The binder covers a patch of the bacterial VirK protein made of β-strands, their adjoining loops and a short stretch of helix. It is a 73-residue helical minibinder, and each variant below is made from the running best and compared with it. All structures, and all verdicts on binding, come from computed predictions rather than measurements.

Target sequence: MIAKKLLIALSIAVPCVSAHAGPTIRLSGLTEVENALNQGASVSVAVDLSKCAPAGTTSTPGTTRGGLRINAYRITPDGTLSFADEHATVDASGQPIWQFIRYQVKPDQTVAFSTDLFALPSYNRLAPRISYACAIDQGIAFFVERH

Starting binder: SADIASMTIPQMVVRAAWLINLLKQKYANAGDDGDDSDEERREMREARRELRELLRRLAAAGALPRLRSMLAQ

Modelled complex:
């Protein structure tokens, strides 16, 4: 009386479940962008300054293309959505600089883009503010990923 | 470039301001290299035509003051 133990090697194939980002949805207005941010959604910004108009003392056409994810924002009393991007980097001459980029999305659906450059470590301003006037879906676009 | 019929008023205001700046730049630079190319002349004609249509639509919408305000900032 010997019970043969049948050892069945159970190969558990754990499916590799990739976490997929949901579809990217374009947000068409300030209200939609604000609502997404206030609900904790991840909002991405696409920038193409070649579609924006020079503003203030800026007279040269914009050429910058880029993007960011909004990390911190505020709504000012006039209903403007304000957020920024900041870079510590080195200019073409090797000067350490701090670049500060500010976005102001206004109730009229225009977006003010401005950048300031400061020398490091002095924090002296290196140039006049560079400014562009954009609009939602005209030089600046907003997207949300659903989870 | 962009299809004007599908633009919102804010998009039209920004595009019109962009075209005005482009035309100012091209006028200021006319003759700097000694001649204008056929491509430059075509580009200017296209820009003027588009700007006229944008201005007509902005005027019909009562939005010329918004363009004036943007150009003054």
């Amino acid at each position: 009386m010997i019970a043969k133990k049948l050892l069945i090697a159970l190969s558990i194939a754990v499916p590799c479940v990739s976490a997929h980002a949901g579809p990217t949805i374009r947000l068409s207005g300030l209200t939609e962008v604000e609502n997404a941010l206030n609900q904790g959604a991840s909002v991405s910004v696409a920038v193409d300054l070649s579609k924006c108009a020079p503003a203030g003392t800026t007279s040269t056409p914009g050429t910058t293309r880029g993007g960011l994810r909004i990390n911190a924002y505020r709504i000012t009393p006039d209903g403007t959505l304000s957020f920024a991007d900041e870079h510590a980097t080195v200019d073409a001459s090797g000067q350490p600089i701090w670049q500060f980029i500010r976005y102001q999305v206004k109730p009229d659906q225009t977006v003010a883009f401005s950048t300031d450059l400061f020398a490091l470590p002095s924090y002296n301003r290196l140039a006049p503010r560079i400014s562009y006037a954009c609009a939602i879906d005209q030089g600046i676009a907003f997207f949300v990923e659903r989870h | 470039s962009a299809d004007i019929a599908s633009m919102t008023i804010p998009q039209m205001v920004v595009r019109a301001a962009w075209l005005i700046n482009l035309l100012k730049q091209k006028y200021a630079n006319a003759g700097d290299d000694g001649d204008d190319s056929d491509e430059e002349r075509r580009e200017m004609r296209e820009a003027r035509r588009e700007l006229r249509e944008l201005l007509r639509r902005l005027a019909a919408a009562g939005a010329l003051p918004r363009l004036r305000s943007m150009l003054a900032q």

At the start, the binder's first helix lays Pro10 against target Gln109, Val14 against Ala133, Cys134, Ala135 and Gln138, and Asn21 against Pro54. Its Gln11, Trp18 and Gln25 hydrogen-bond to the target backbone at Ile136, Ser50 and Ser59, respectively. Near the binder's C-terminus, Arg66 pairs with target Asp108, Met70 rests on Thr110 and Ala133, and Gln73 shares a backbone hydrogen bond with Gly56.

## Variant 1

Here is what A5P+N21H does to this binder: it raises predicted affinity. In the first helix, His21 keeps the contact that Asn21 has with target Pro54 and adds a hydrogen bond to that residue's backbone, plausibly because an imidazole offers both a flat face and polar nitrogens. Binder loop position 5 makes no lasting contact as alanine or proline. Binder Gln11 also moves its hydrogen bond from the backbone of target Ile136 to that of Asp137. Neither edit is tested alone, so the credit cannot be divided. Both are carried forward.

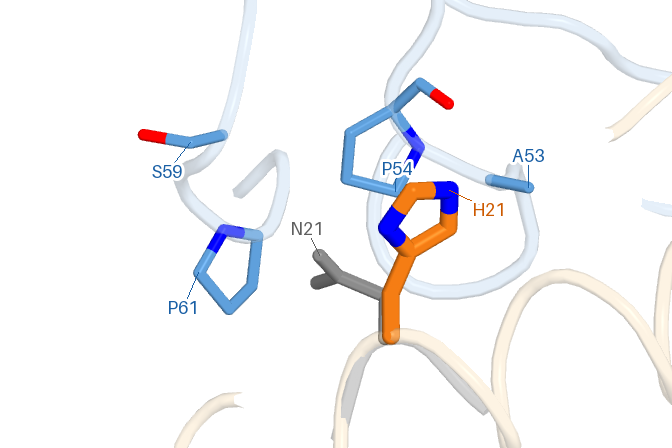
N21H is shown with target Ala53, Pro54, Ser59 and Pro61, with the old side chain in gray, the new one in orange and target residues in blue. Dashes in these pictures mark polar contacts in a single prediction; some don't hold up in repeat predictions, and the text doesn't count them.

## Variant 2

For Y27Q+A61K+R66D, predicted binding improves relative to the running best. Binder positions 27 and 61, in the first and second helices, have no persistent target contact before or after. In the third helix, Asp66 gives up the salt bridge and backbone hydrogen bond that Arg66 makes with target Asp108. Binder Gln11 returns from the backbone of target Asp137 to that of Ile136. These contacts do not readily explain the gain, but they suggest that the salt bridge is dispensable. All three edits join the running best.

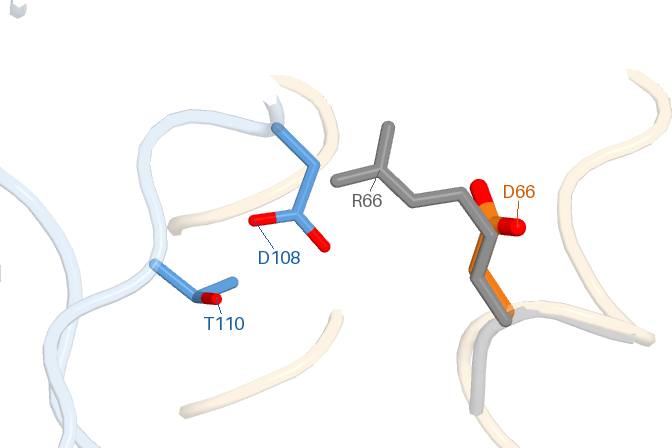
R66D is shown with target Asp108 and Thr110.

## Variant 3

In the model, V14T renders the binder far less sticky toward the target. Binder Val14 sits midway along the first helix, nestled against target Cys52, Ala133, Cys134, Ala135 and Gln138. With threonine there, the binder cannot be placed reliably. Threonine has nearly the shape of valine but exchanges a methyl for a hydroxyl, so the likely cost is burying a polar group against a largely nonpolar surface. Val14 stays.

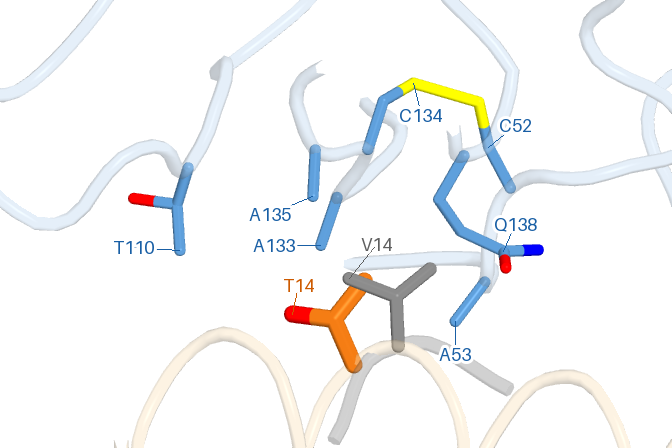
V14T is shown with target Cys52, Ala133, Cys134, Ala135 and Gln138.

## Variant 4

Q11L+A17M+W18F appears highly detrimental to predicted binding. In the running best, binder Gln11 hydrogen-bonds to the target Ile136 backbone and leans on Gln138, Ala17 grazes Ala53, and Trp18 hydrogen-bonds to the Ser50 backbone while resting on Ala53. The variant has no trustworthy modelled arrangement. Leucine and phenylalanine side chains cannot make those hydrogen bonds, and methionine may crowd the target loop, but the share of each is unknown. None is kept.

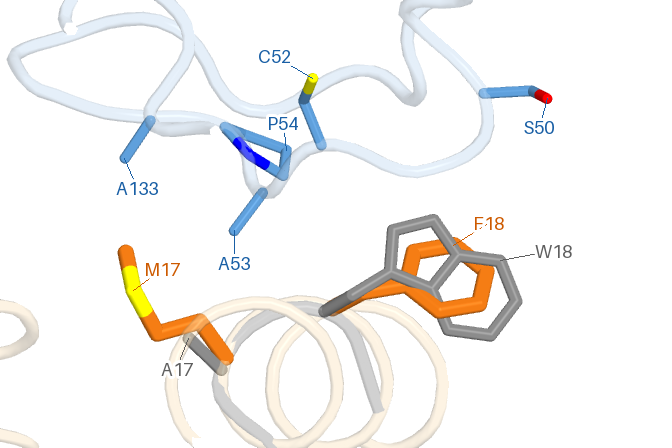
W18F and A17M are shown with target Ser50, Cys52, Ala53, Pro54 and Ala133, with the variant superimposed on the earlier design's pose.

## Variant 5

The computed effect of Q11Y+A17G is to lower affinity sharply. The edits replace the binder amide that bonds to the target Ile136 backbone and remove the methyl that brushes Ala53. The binder's position becomes uncertain, leaving no new contacts to read. Tyrosine may fit poorly where glutamine lies, and glycine tends to loosen a helix, but this pair cannot distinguish the two causes. The running best stands.

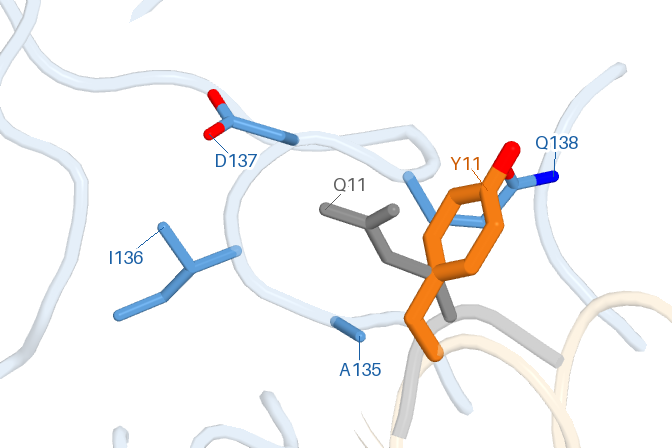
Q11Y is shown with target Ala135, Ile136, Asp137 and Gln138.

## Variant 6

With P10K, predicted binding deteriorates greatly relative to the running best. Binder Pro10, near the start of the first helix, rests on target Gln109, whereas Lys10 lies against Asp108 without forming a salt bridge. Further along, binder Arg15 gains a hydrogen bond to target Gln138, and Trp18 picks up Lys51 and Cys52. However, binder Gln11 and Val14 both lose target Gln138, and Val14 also loses Cys52. Compact, rigid proline may seat the helix in a way that long, flexible lysine does not. Pro10 is retained.

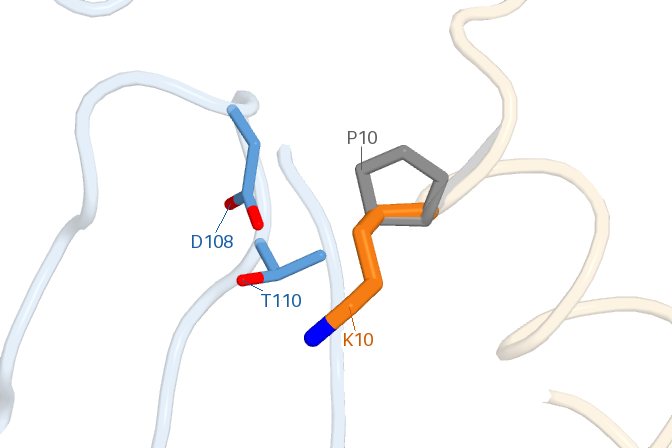
P10K is shown with target Asp108 and Thr110, with the old binder superimposed on the new pose.

## Variant 7

L22F is predicted to make the binder stickier toward the target. Position 22 follows His21 in the binder's first helix, and neither leucine nor phenylalanine touches the target consistently, so the contacts do not explain the gain. The larger aromatic side chain might improve packing within the binder, although this is conjecture. L22F is carried forward.

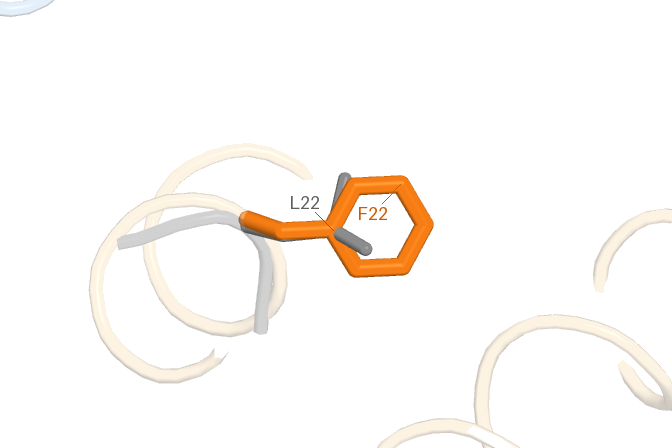
L22F is shown, with no target residue near enough to draw.

## Variant 8

N29E+E40S+A59E appears largely inconsequential for predicted binding. Binder position 29 lies in the first helix and positions 40 and 59 in the second, and none engages the target steadily in either form. Together the edits make the binder more negative, which seems to matter little at these sites. They are not adopted.

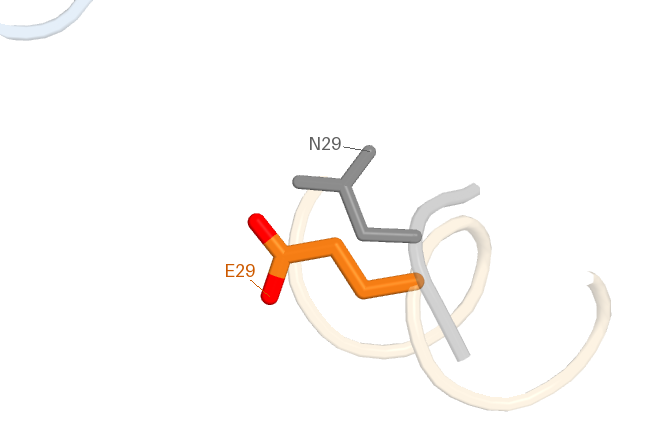
N29E is shown, with no target residue within drawing range.

## Variant 9

What P10I+Q11N+A17V does to this binder is lower its predicted affinity severely. The original binder residues meet target Gln109 (Pro10), Ile136 and Gln138 (Gln11) and, marginally, Ala53 (Ala17). No dependable placement emerges for their replacements. Asparagine keeps an amide but is a methylene shorter than glutamine and may not reach the target backbone, while the β-branched isoleucine and valine may disturb the fit of the helix. These possibilities remain unresolved, and the edits are dropped.

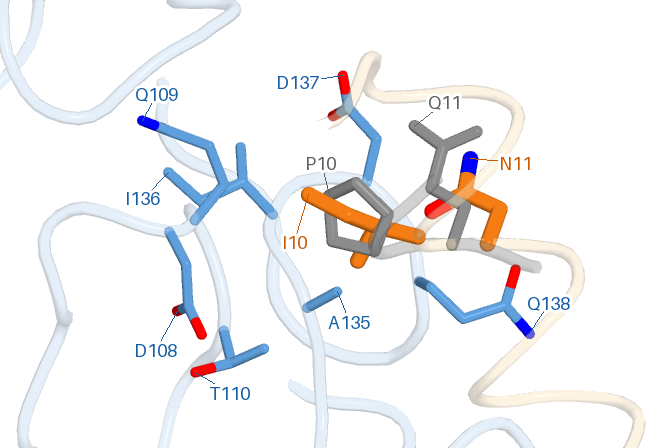
Q11N and P10I are shown with target Asp108 to Thr110 and Ala135 to Gln138.

## Variant 10

For P10A+R15I+W18Y, modelled binding deteriorates steeply relative to the running best. The binder shifts on the target. Its Ala10 touches target Asp108 in place of Gln109, and Ile15 presses on Gln138, which Arg15 only skims. Binder Tyr18 lies against target Lys51 and Cys52, without tryptophan's hydrogen bond to Ser50 or its contact with Ala53.

Binder Thr8 gains a hydrogen bond to the target Asp108 backbone, but Gln11 leaves Ile136 and Gln138 for Gln109, and Val14 loses Gln138. The new contacts apparently compensate poorly for the original seating, though no single edit can be blamed. None is carried forward.

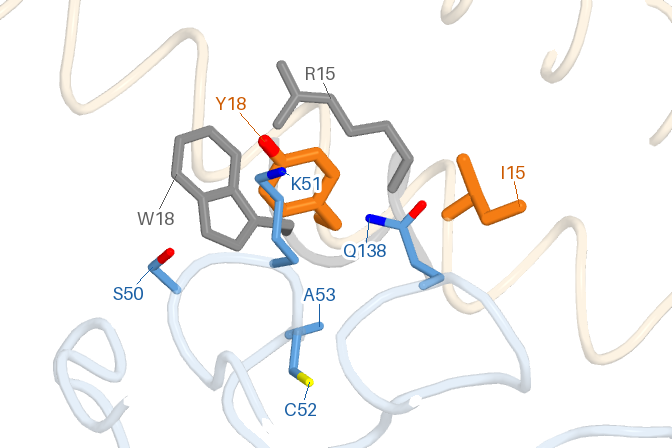
W18Y and R15I are shown with target Ser50, Lys51, Cys52, Ala53 and Gln138.

## Variant 11

N29E alone leaves the modelled binder about as sticky toward the target as before. Neither asparagine nor glutamate at this first-helix position holds a target contact. In agreement with variant 8, the site seems to tolerate a negative charge without profiting from it. Asn29 remains.

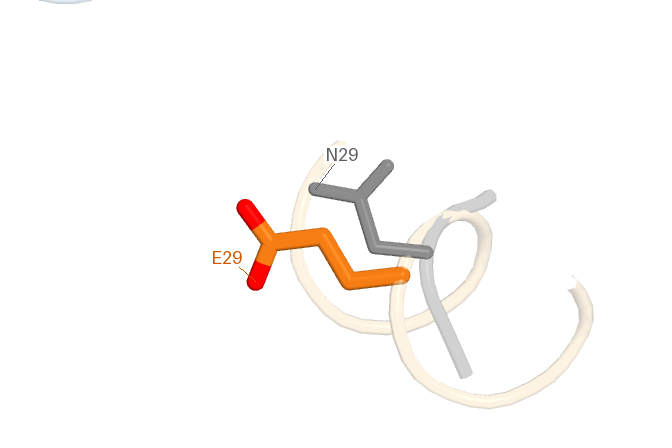
N29E is shown, with no target residue close enough to include.

## Variant 12

S6K appears to be of little consequence for computed binding. Position 6 lies in the binder loop preceding the first helix and has no regular partner on the target as serine or lysine. The added positive charge probably stays in solvent. The running best is unchanged.

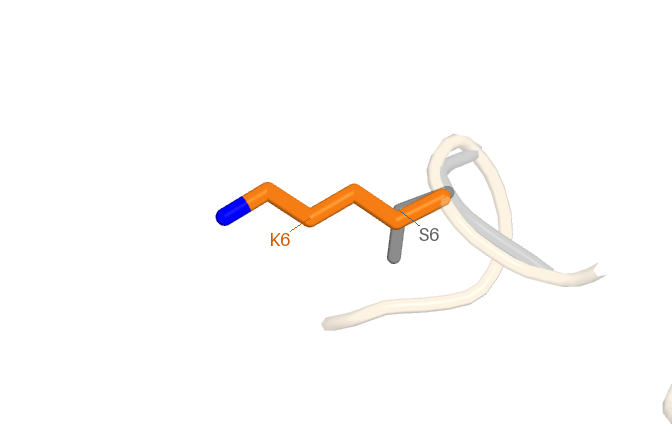
S6K is shown, with the target too distant to draw.

## Variant 13

D35G keeps the predicted affinity of this binder roughly unchanged. The position is in the loop between the binder's first two helices and makes no sustained target contact either way. Losing a charge and gaining backbone freedom seem to be tolerated there. The edit is not taken up.

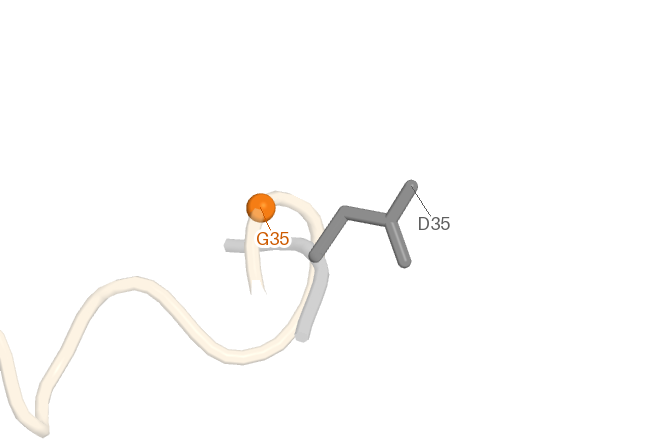
D35G is shown, with no target residue near enough to appear.

## Variant 14

With P10K+R15S, predicted binding falls far below that of the running best. The edits replace binder Pro10, which sits against target Gln109, and Arg15, which lightly touches Gln138. The resulting complex is too uncertain for contacts to be assigned. P10K alone is already strongly unfavorable in variant 6, so it may suffice to explain the loss, and removing the nearby positive charge does not rescue it. Both edits are discarded.

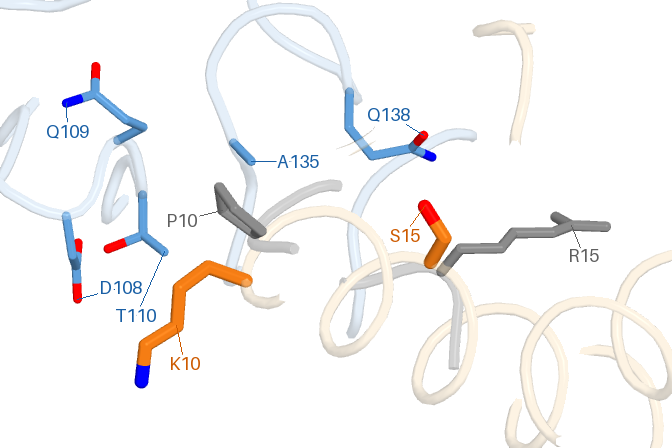
P10K and R15S are shown with target Asp108, Gln109, Thr110, Ala135 and Gln138.

## Variant 15

S6K+E40S is predicted to render the binder scarcely more or less sticky toward the target. Neither binder position, in the opening loop and the second helix respectively, forms a stable target contact before or after. The result matches variants 8 and 12, which contain these edits separately. Neither is kept.

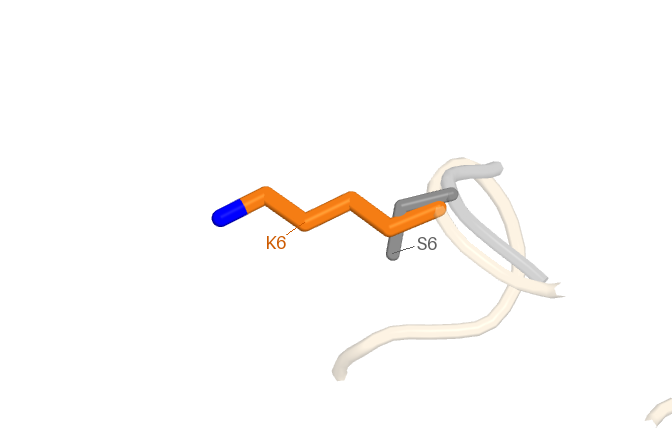
S6K is shown, with no target residue close enough to draw.

## Variant 16

W18I+H21Y appears strongly detrimental to modelled binding. Binder Ile18 touches target Lys51, Cys52 and Ala53 but cannot donate tryptophan's hydrogen bond to the Ser50 backbone. Binder Tyr21 still meets target Pro54 and extends to Ser59 and Pro61, moving the backbone hydrogen bond from Pro54 to Ser59. Meanwhile, binder Val14 loses target Ala135. Wider contact at these positions may come at the expense of the original hydrogen bonds and the fit around Val14, although the two edits cannot be separated. Trp18 and His21 stay.

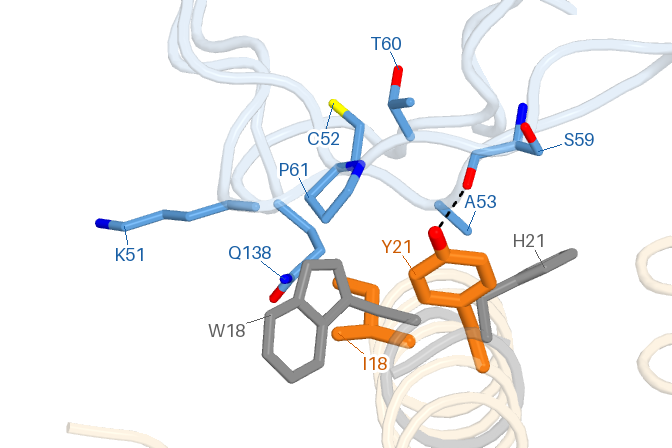
W18I and H21Y are shown with target Lys51, Cys52, Ala53, Ser59 and Pro61.

## Variant 17

Here is what Q11Y does on its own: it greatly lowers predicted affinity. Binder Gln11 bonds to the target Ile136 backbone and lies against Gln138, whereas the tyrosine variant finds no convincing position on the target. A bulky, rigid ring probably cannot reproduce the geometry of the slender, flexible glutamine. This edit is thus enough for a loss like that of variant 5, leaving the effect of A17G unknown. Gln11 is retained.

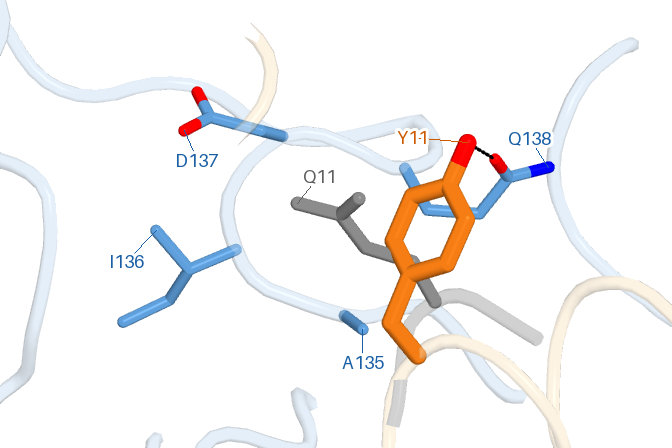
Q11Y is shown beside target Ala135, Ile136, Asp137 and Gln138.

## The overall best design

Variant 7 is the overall best, carrying A5P+N21H+L22F+Y27Q+A61K+R66D. It is predicted to bind far better than the starting design, and its interface is modelled with confidence.

Final binder: SADIPSMTIPQMVVRAAWLIHFLKQKQANAGDDGDDSDEERREMREARRELRELLRRLAAKGALPDLRSMLAQ

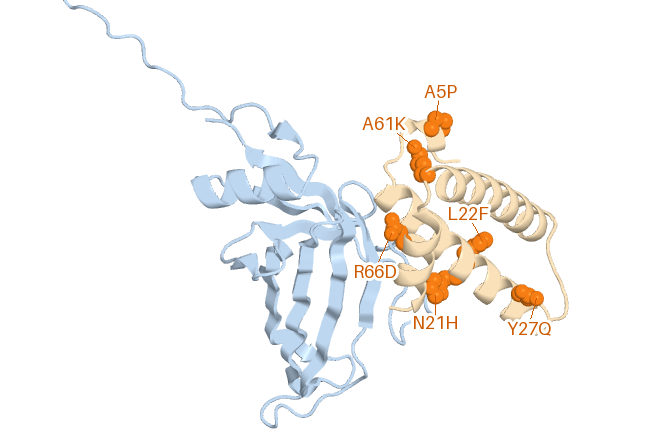
The whole final complex is shown with the target in pale blue, the binder in pale orange and the side chains that differ from the start as orange spheres.

## What this target wants from a binder

The predictions favor a helix that combines nonpolar packing with hydrogen bonds to the VirK backbone. At its center, binder position 14 calls for a compact hydrophobic side chain, valine, against target Cys52 and Ala133 to Ala135. Around it, binder Gln11, Trp18 and His21 reach the target backbone at Ile136, Ser50 and Pro54, and Pro10 rests on Gln109. Single edits support Pro10, Gln11 and Val14, while the evidence for Trp18 and His21 comes only from combinations. Binder Met70 and Gln73 complete the interface but are untested.

Phenylalanine is favored over leucine at binder position 22 despite lacking a steady contact. The salt bridge to target Asp108 appears unnecessary, and the charge changes tried at binder positions 6, 29, 35, 40 and 59 offer little. The predictions argue against lysine at binder position 10, a bulky ring at 11 and a hydroxyl at 14, and against combinations that give up the hydrogen bonds of Gln11 or Trp18, even when they add contacts elsewhere.